Single edits to a nanobody designed against a Streptomyces thioredoxin family protein

Target, a thioredoxin family protein from Streptomyces (possibly one domain of it): MTRYLLFTSPVCVPCKRMKPLIAQEAIVADVVIDDVDVMNDSKGKRLLFDVSTVPTLLAYDEYGELERIVGMKSQADLVTFFQDTK

Starting nanobody, numbered sequentially along the chain: EVQLVESGGGLVQPGGSLRLSCVGSGRTDGIVLMGWYRQAPGQEPEFLARIERGGGIKYADSVKGRFTISRDLAKSTVYLQMDYLKPEDTAVYYCNAFIFRTDSSAWGQGTQVTVSS

Predicted starting complex, target first:
């Protein structure tokens, strides 16, 4: 089962643009995105997954990380990401 | 529950080598990531290397080529071979295990590495 993490911060301008695109494509792919605010990351997932740049959308399963995309991406890139990881 | 114990730290001269070990005990079959992190005084923790249950390996750029992560699945043990050590590698080194089912991790208590002439 694939899980998805979206790393953002409140001061991240690209995050504001990418969040609604990611949410829309997540609905199409029928997946749930767990939002992680890197300024309030109580479980330390930014460090665990080595995330240094926001926005970062990553996918992982029971065996490890499958793929991540960093920064601003097109709708087509998001579609491919969910197709490859679901 | 998973418990982790690091060992192998110590004092070493610049250019030297150390091998760290992280032994896991308890319910280790659900671990999806095991990794090494470090924290120097007054600094934020830093990712170094990880190995995935499926065998994937990732290194931080700052240690790539000098550090090697490996594992012994039969012993639930992960190793960090550290070569060409520099004074800036001085830190407390921590092992972490991330468990998929519980969406949680376990940390060891850390082992001190000091690189000084």
């Amino acid at each position: 089962m694939t899980r998805y993490l979206l790393f953002t911060s409140p001061v991240c301008v690209p995050c504001k643009r990418m969040k609604p695109l990611i949410a829309q494509e997540a609905i199409v792919a029928d997946v749930v995105i767990d939002d992680v605010d890197v300024m309030n990351d109580s479980k330390g997932k930014r460090l665990l997954f080595d995330v240094s740049t926001v926005p970062t959308l990553l996918a992982y399963d029971e065996y490890g990380e499958l793929e991540r995309i960093v920064g601003m991406k097109s709708q087509a890139d998001l579609v491919t990401f969910f197709q490859d990881t679901k | 529950e998973v418990q982790l114990v690091e060992s192998g730290g110590g004092l070493v001269q610049p250019g030297g080598s150390l091998r760290l070990s992280c032994v896991g005990s308890g319910r280790t079959d659900g671990i999806v990531l095991m990794g090494w992190y470090r924290q120097a005084p007054g600094q934020e923790p830093e990712f170094l290397a990880r190995i995935e249950r499926g065998g994937g390996i990732k290194y931080a750029d700052s240690v790539k080529g000098r550090f090697t992560i490996s594992r012994d699945l039969a012993k639930s043990t992960v190793y960090l071979q550290m070569d060409y050590l520099k004074p800036e590698d001085t830190a407390v080194y921590y092992c972490n295990a991330f468990i998929f089912r519980t969406d949680s991790s376990a940390w060891g208590q850390g082992t001190q590495v000091t690189v000084s002439s």

All structures and changes in binding were computed, not measured.

The first step, p.Leu33Ile, altered a CDR1 residue of the binder that lay against target Phe49. The variant showed parity in predicted affinity, and the starting design was retained. Ile33 still met Phe49, suggesting that either aliphatic isomer could cover the ring, although binder Asp103 lost its salt bridge to target Lys43.

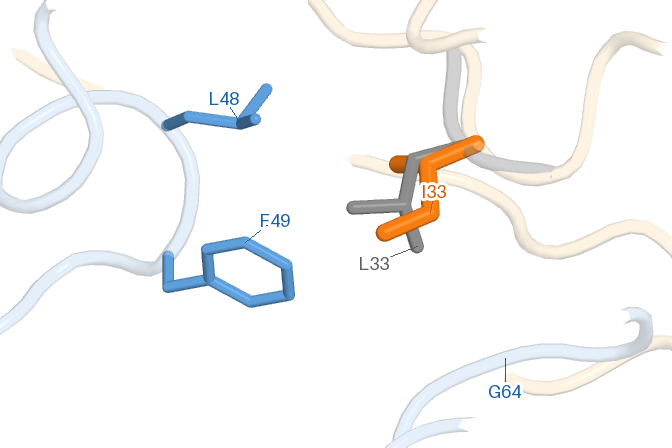
The p.Leu33Ile edit beside target Leu48, Phe49 and Gly64, with the old side chain gray, the new one orange and target residues blue. Dashes in these pictures mark polar contacts in a single prediction; some don't hold up in repeat predictions, and the text doesn't count them.

Step 2, p.Val32Tyr, replaced a CDR1 valine that touched the target loop at Glu62 and Tyr63. The binder was now predicted to bind far less readily. Tyr32 reached target Phe49 and the whole stretch from Tyr60 to Gly64, and hydrogen-bonded to the Glu65 backbone. However, binder Leu33 lost target Phe49 and binder Phe98 lost target Tyr60, so the bulky ring probably displaced its neighbors.

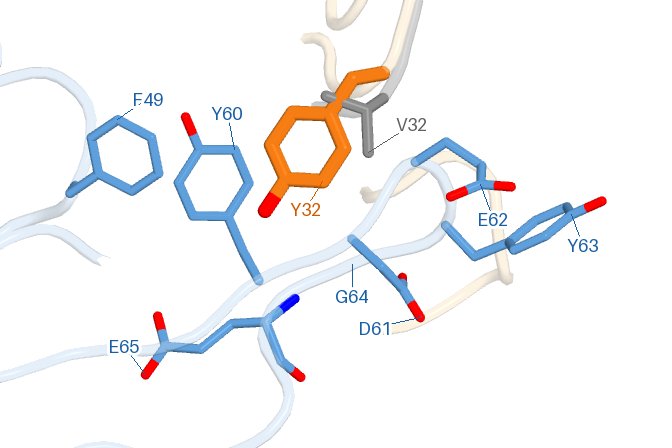
The p.Val32Tyr edit with target Phe49 and Tyr60 through Glu65.

Step 3, p.Val32Arg, changed the same valine next to target Glu62 and Tyr63. With arginine introduced, predicted affinity fell sharply. Arg32 touched only Glu62 and formed no salt bridge, while binder Phe98 lost target Phe49. Despite the acidic loop nearby, a long cationic side chain apparently fitted poorly.

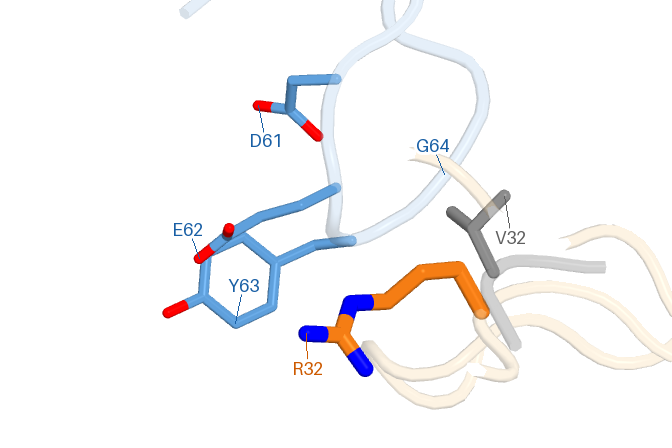
The p.Val32Arg edit with target Asp61 through Gly64.

In step 4, p.Glu52Val removed a CDR2 glutamate that rested against target Gly64 and hydrogen-bonded to the Glu65 backbone. Much looser binding was predicted. The complex could not be modelled reliably, leaving the new contacts unknown. A valine side chain cannot hydrogen-bond, which may have cost the binder an anchor on this target strand.

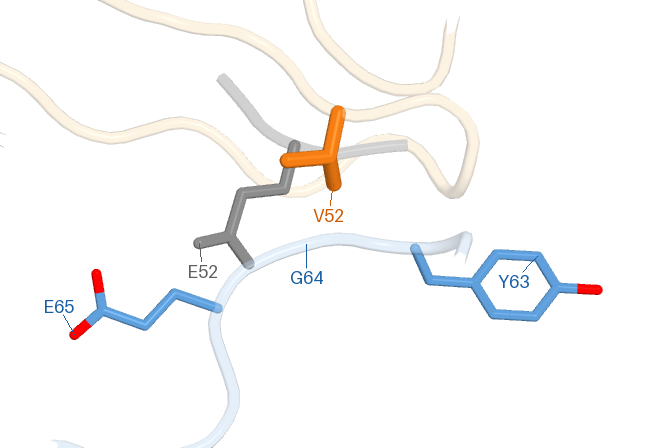
The p.Glu52Val edit with target Tyr63, Gly64 and Glu65.

Step 5, p.Ser105Gln, lengthened a CDR3 residue that only grazed target Leu48. The variant gained predicted affinity and became the best design so far. Gln105 lay against Leu48 and hydrogen-bonded to the backbone of target Lys43, and binder Leu33 also reached Leu48. Glutamine seemed long enough to cover the leucine while placing its amide at the neighboring loop.

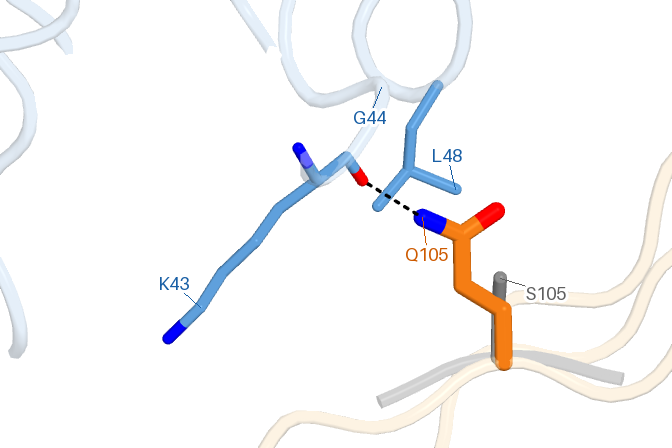
The p.Ser105Gln edit with target Lys43, Gly44 and Leu48.

On this background, step 6 made p.Lys58Arg in CDR2, where the lysine formed a salt bridge with target Asp50 and sat near the like charge of target Arg68. The binder was expected to bind about as before, and Lys58 was kept. Arg58 had the same two partners, presumably preserving the balance of attraction and repulsion.

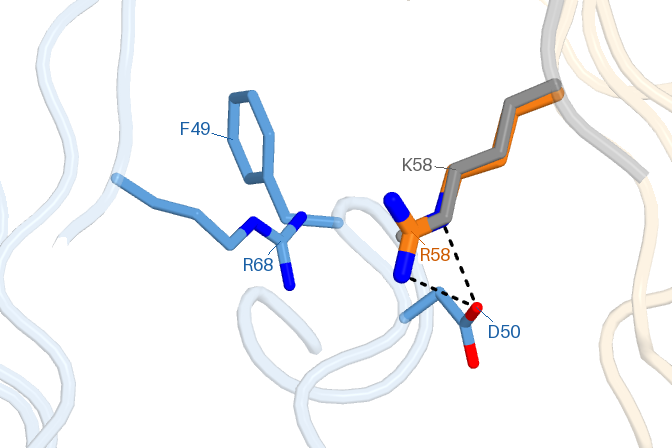
The p.Lys58Arg edit with target Phe49, Asp50 and Arg68.

Step 7, p.Gln105Asp, replaced the glutamine that linked the target's Lys43 backbone and Leu48. With aspartate in place, computed affinity dropped steeply. Asp105 kept the Leu48 contact but not the hydrogen bond. Its shorter reach, and a charge beside a hydrophobic residue, were plausible causes.

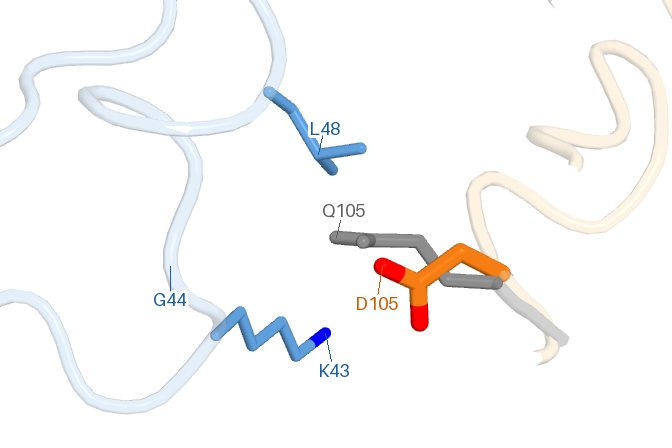
The p.Gln105Asp edit with target Lys43, Gly44 and Leu48.

Step 8, p.Gly54Asn, added a side chain to a CDR2 residue whose backbone hydrogen-bonded to that of target Tyr63. Predicted binding stayed steady, and the edit was not carried forward. Asn54 kept that bond, added another to the Tyr63 backbone and leaned against the residue, while binder Arg53 bonded to the target's Glu62 backbone. Binder Glu52 now lay near the like charge of target Glu65, possibly offsetting these additions.

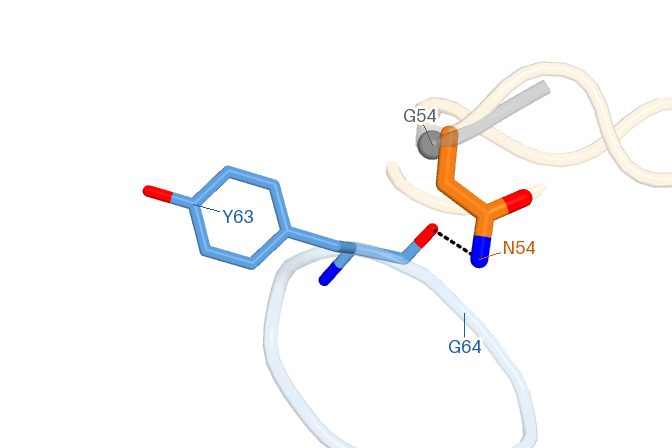
The p.Gly54Asn edit with target Tyr63 and Gly64.

Step 9, p.Gln105Asn, shortened the glutamine spanning target Lys43 and Leu48 by one methylene. The variant suffered a large loss of predicted affinity. Asn105 kept the backbone hydrogen bond but left Leu48, the reverse of aspartate. Together, these variants suggested that glutamine's length was needed to make both contacts at once.

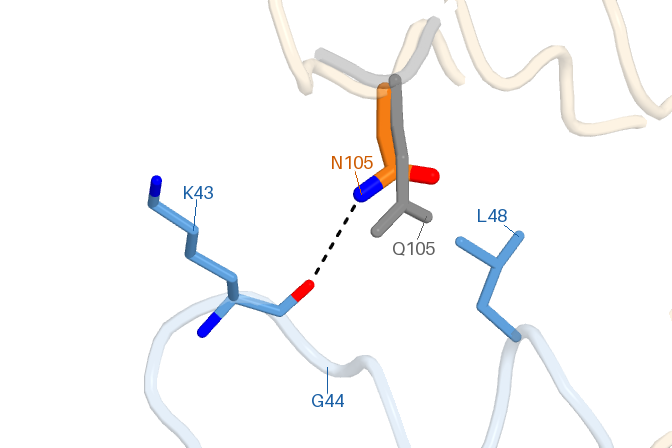
The p.Gln105Asn edit with target Lys43, Gly44 and Leu48.

In step 10, p.Val32Ala trimmed the valine adjoining target Glu62 and Tyr63. The binder was predicted to bind more readily, making this design, with Ala32 and Gln105, the best so far. Ala32 touched only Glu62, and binder Phe98 lost a contact with target Lys45. The contacts alone did not explain the gain, but relief of crowding would fit the results with tyrosine and arginine.

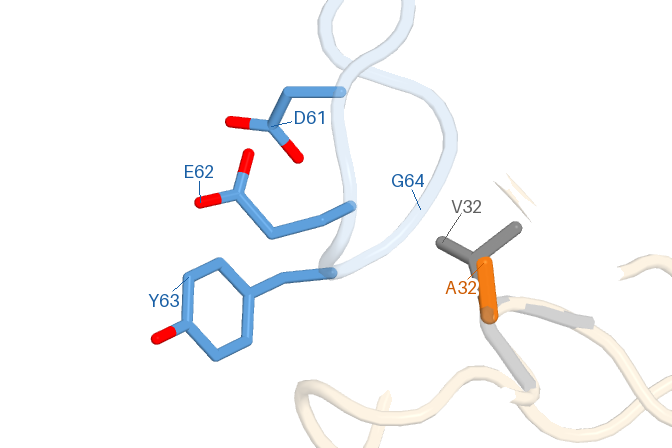
The p.Val32Ala edit with target Asp61 through Gly64.

Step 11, p.Phe100Leu, changed a CDR3 residue that sat against target Arg3, Tyr60, Asp61 and Glu62 and hydrogen-bonded to Arg3 through its backbone. With leucine introduced, modelled affinity fell. Leu100 touched the same residues but lost the hydrogen bond. A flat aromatic ring may have been better at holding the backbone in position.

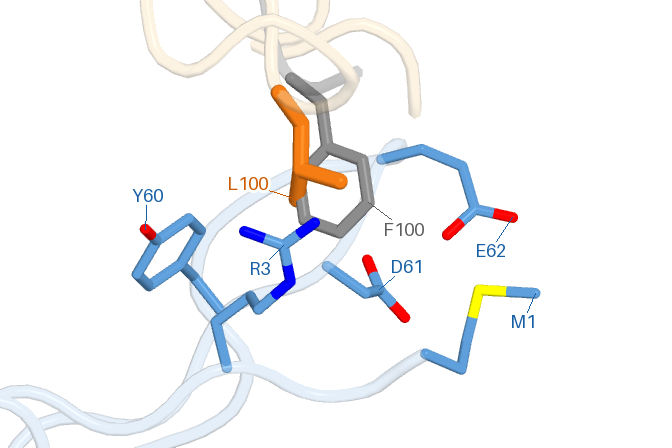
The p.Phe100Leu edit with target Met1, Arg3 and Tyr60 through Glu62.

Step 12, p.Arg50Lys, exchanged a CDR2 arginine that formed a salt bridge with target Glu65, close to target Arg68. The prediction was for looser binding. Lys50 kept both relationships, and binder Tyr37 gained a hydrogen bond to the target's Leu47 backbone, so the contacts offered no clear explanation. Arginine's broader guanidinium group may have engaged the glutamate better.

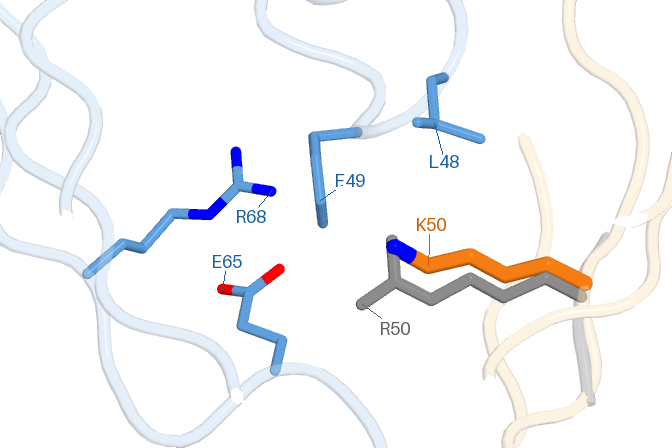
The p.Arg50Lys edit with target Leu48, Phe49, Glu65 and Arg68.

Step 13, p.Ala32Gln, enlarged the alanine that touched only target Glu62. The variant lost predicted affinity, and Ala32 was retained. Gln32 contacted target Glu62, Tyr63 and Gly64 and hydrogen-bonded to the Asp61 backbone, but binder Leu33 lost target Phe49. As with tyrosine, the added contacts seemed to come at a neighbor's expense.

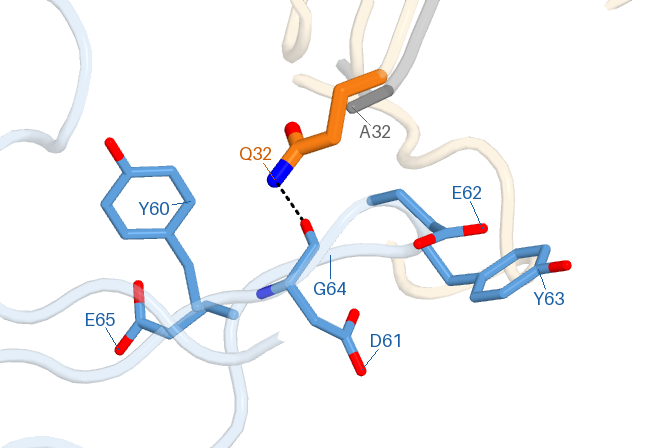
The p.Ala32Gln edit with target Tyr60 through Glu65.

In step 14, p.Phe100Trp replaced the ring lying against target Arg3 and Tyr60 through Glu62. The binder was predicted to bind about as readily, and Phe100 stayed. Trp100 preserved those contacts and the backbone hydrogen bond, consistent with a preference for an aromatic residue. Elsewhere, binder Arg53 gained a salt bridge with target Glu62, while binder Lys58 lost its bridge to target Asp50.

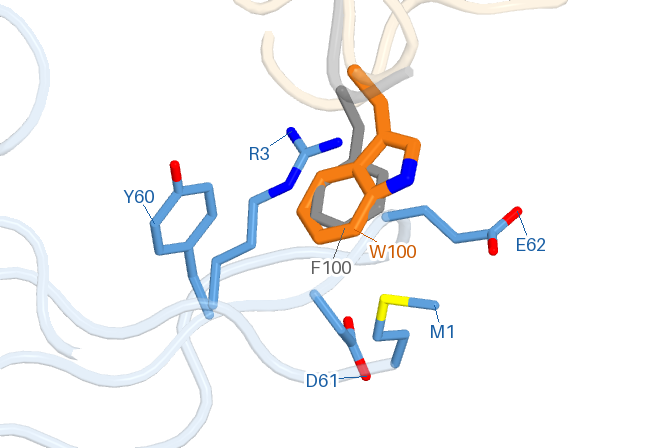
The p.Phe100Trp edit with target Met1, Arg3 and Tyr60 through Glu62.

Step 15, p.Asp103Trp, replaced a CDR3 aspartate that formed salt bridges with target Lys43 and Lys45. With tryptophan introduced, predicted affinity fell sharply. Trp103 instead met target Arg3, Leu5 and Phe49, and binder Phe98 took over from Leu33 in touching Phe49. The new packing apparently could not compensate for the lost charge pairing.

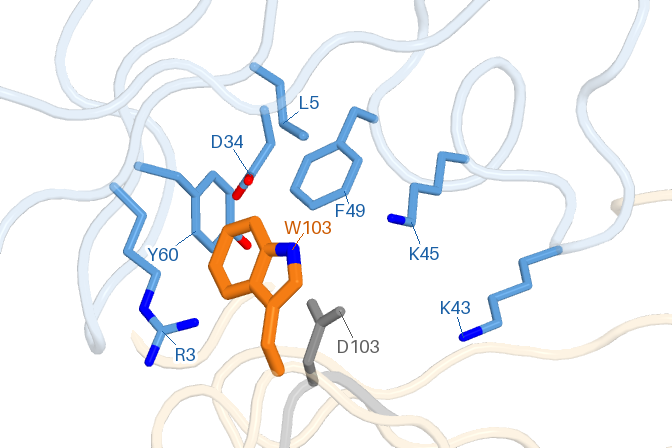
The p.Asp103Trp edit with target Arg3, Leu5, Lys43, Lys45 and Phe49.

Step 16, p.Arg53Ile, altered a CDR2 residue that lay along target Tyr63 and shared a backbone hydrogen bond with it. Looser binding was predicted. Ile53 still touched Tyr63 but lost the bond, and binder Lys58 switched its salt bridge from target Asp50 to Glu65. The beta-branched side chain may have shifted the loop.

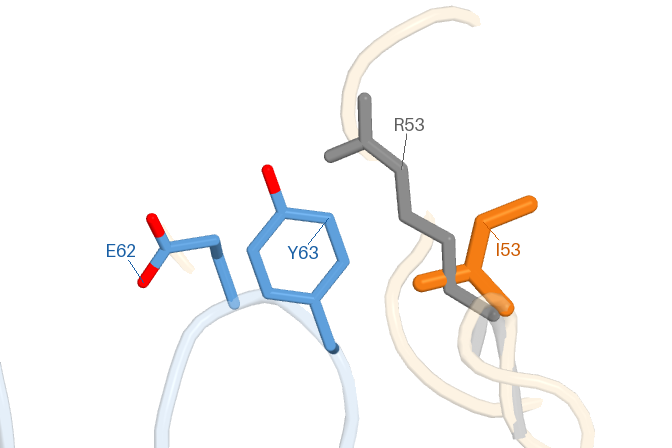
The p.Arg53Ile edit with target Glu62 and Tyr63.

The best design overall carried p.Val32Ala/p.Ser105Gln. Its predicted binding was far better than that of the start, and its interface was modelled with confidence.

Final sequence: EVQLVESGGGLVQPGGSLRLSCVGSGRTDGIALMGWYRQAPGQEPEFLARIERGGGIKYADSVKGRFTISRDLAKSTVYLQMDYLKPEDTAVYYCNAFIFRTDSQAWGQGTQVTVSS

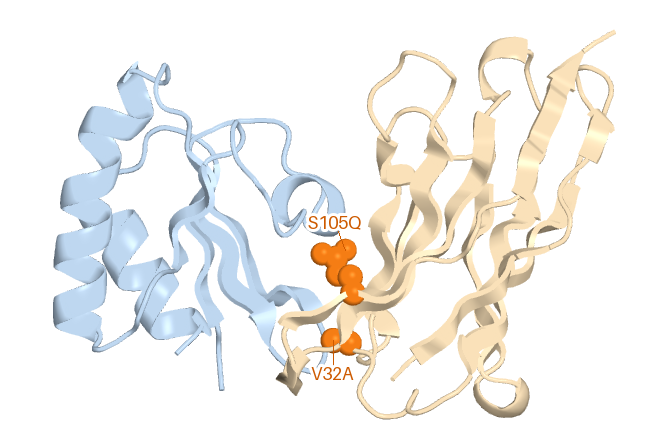
The final complex, with the target pale blue, the binder pale orange and the side chains at edited positions 32 and 105 as orange spheres.

Taken together, the predictions favored a binder that covered the target's hydrophobic Leu47, Leu48 and Phe49 and secured the surrounding loops with polar contacts. Binder Leu33 and Phe98 supplied part of that cover, with isoleucine tolerated at 33, alongside the untested framework residues Tyr37, Pro45 and Trp107. In CDR3, the preferred residues were an aromatic at 100 against target Arg3 and Tyr60, aspartate at 103 for target Lys43 and Lys45, and glutamine at 105 to span Leu48 and the Lys43 backbone. In CDR2, the predictions favored arginine at 50 for target Glu65, glutamate at 52 for the Glu65 backbone, and preserved backbone bonds from 53 and 54 to target Tyr63, with either lysine or arginine at 58 facing target Asp50. Position 32 did best when small. The changes to avoid were bulk at 32, shorter side chains at 105, leucine at 100, lysine at 50 and hydrophobic replacements at 52, 53 or 103, even where they added contacts.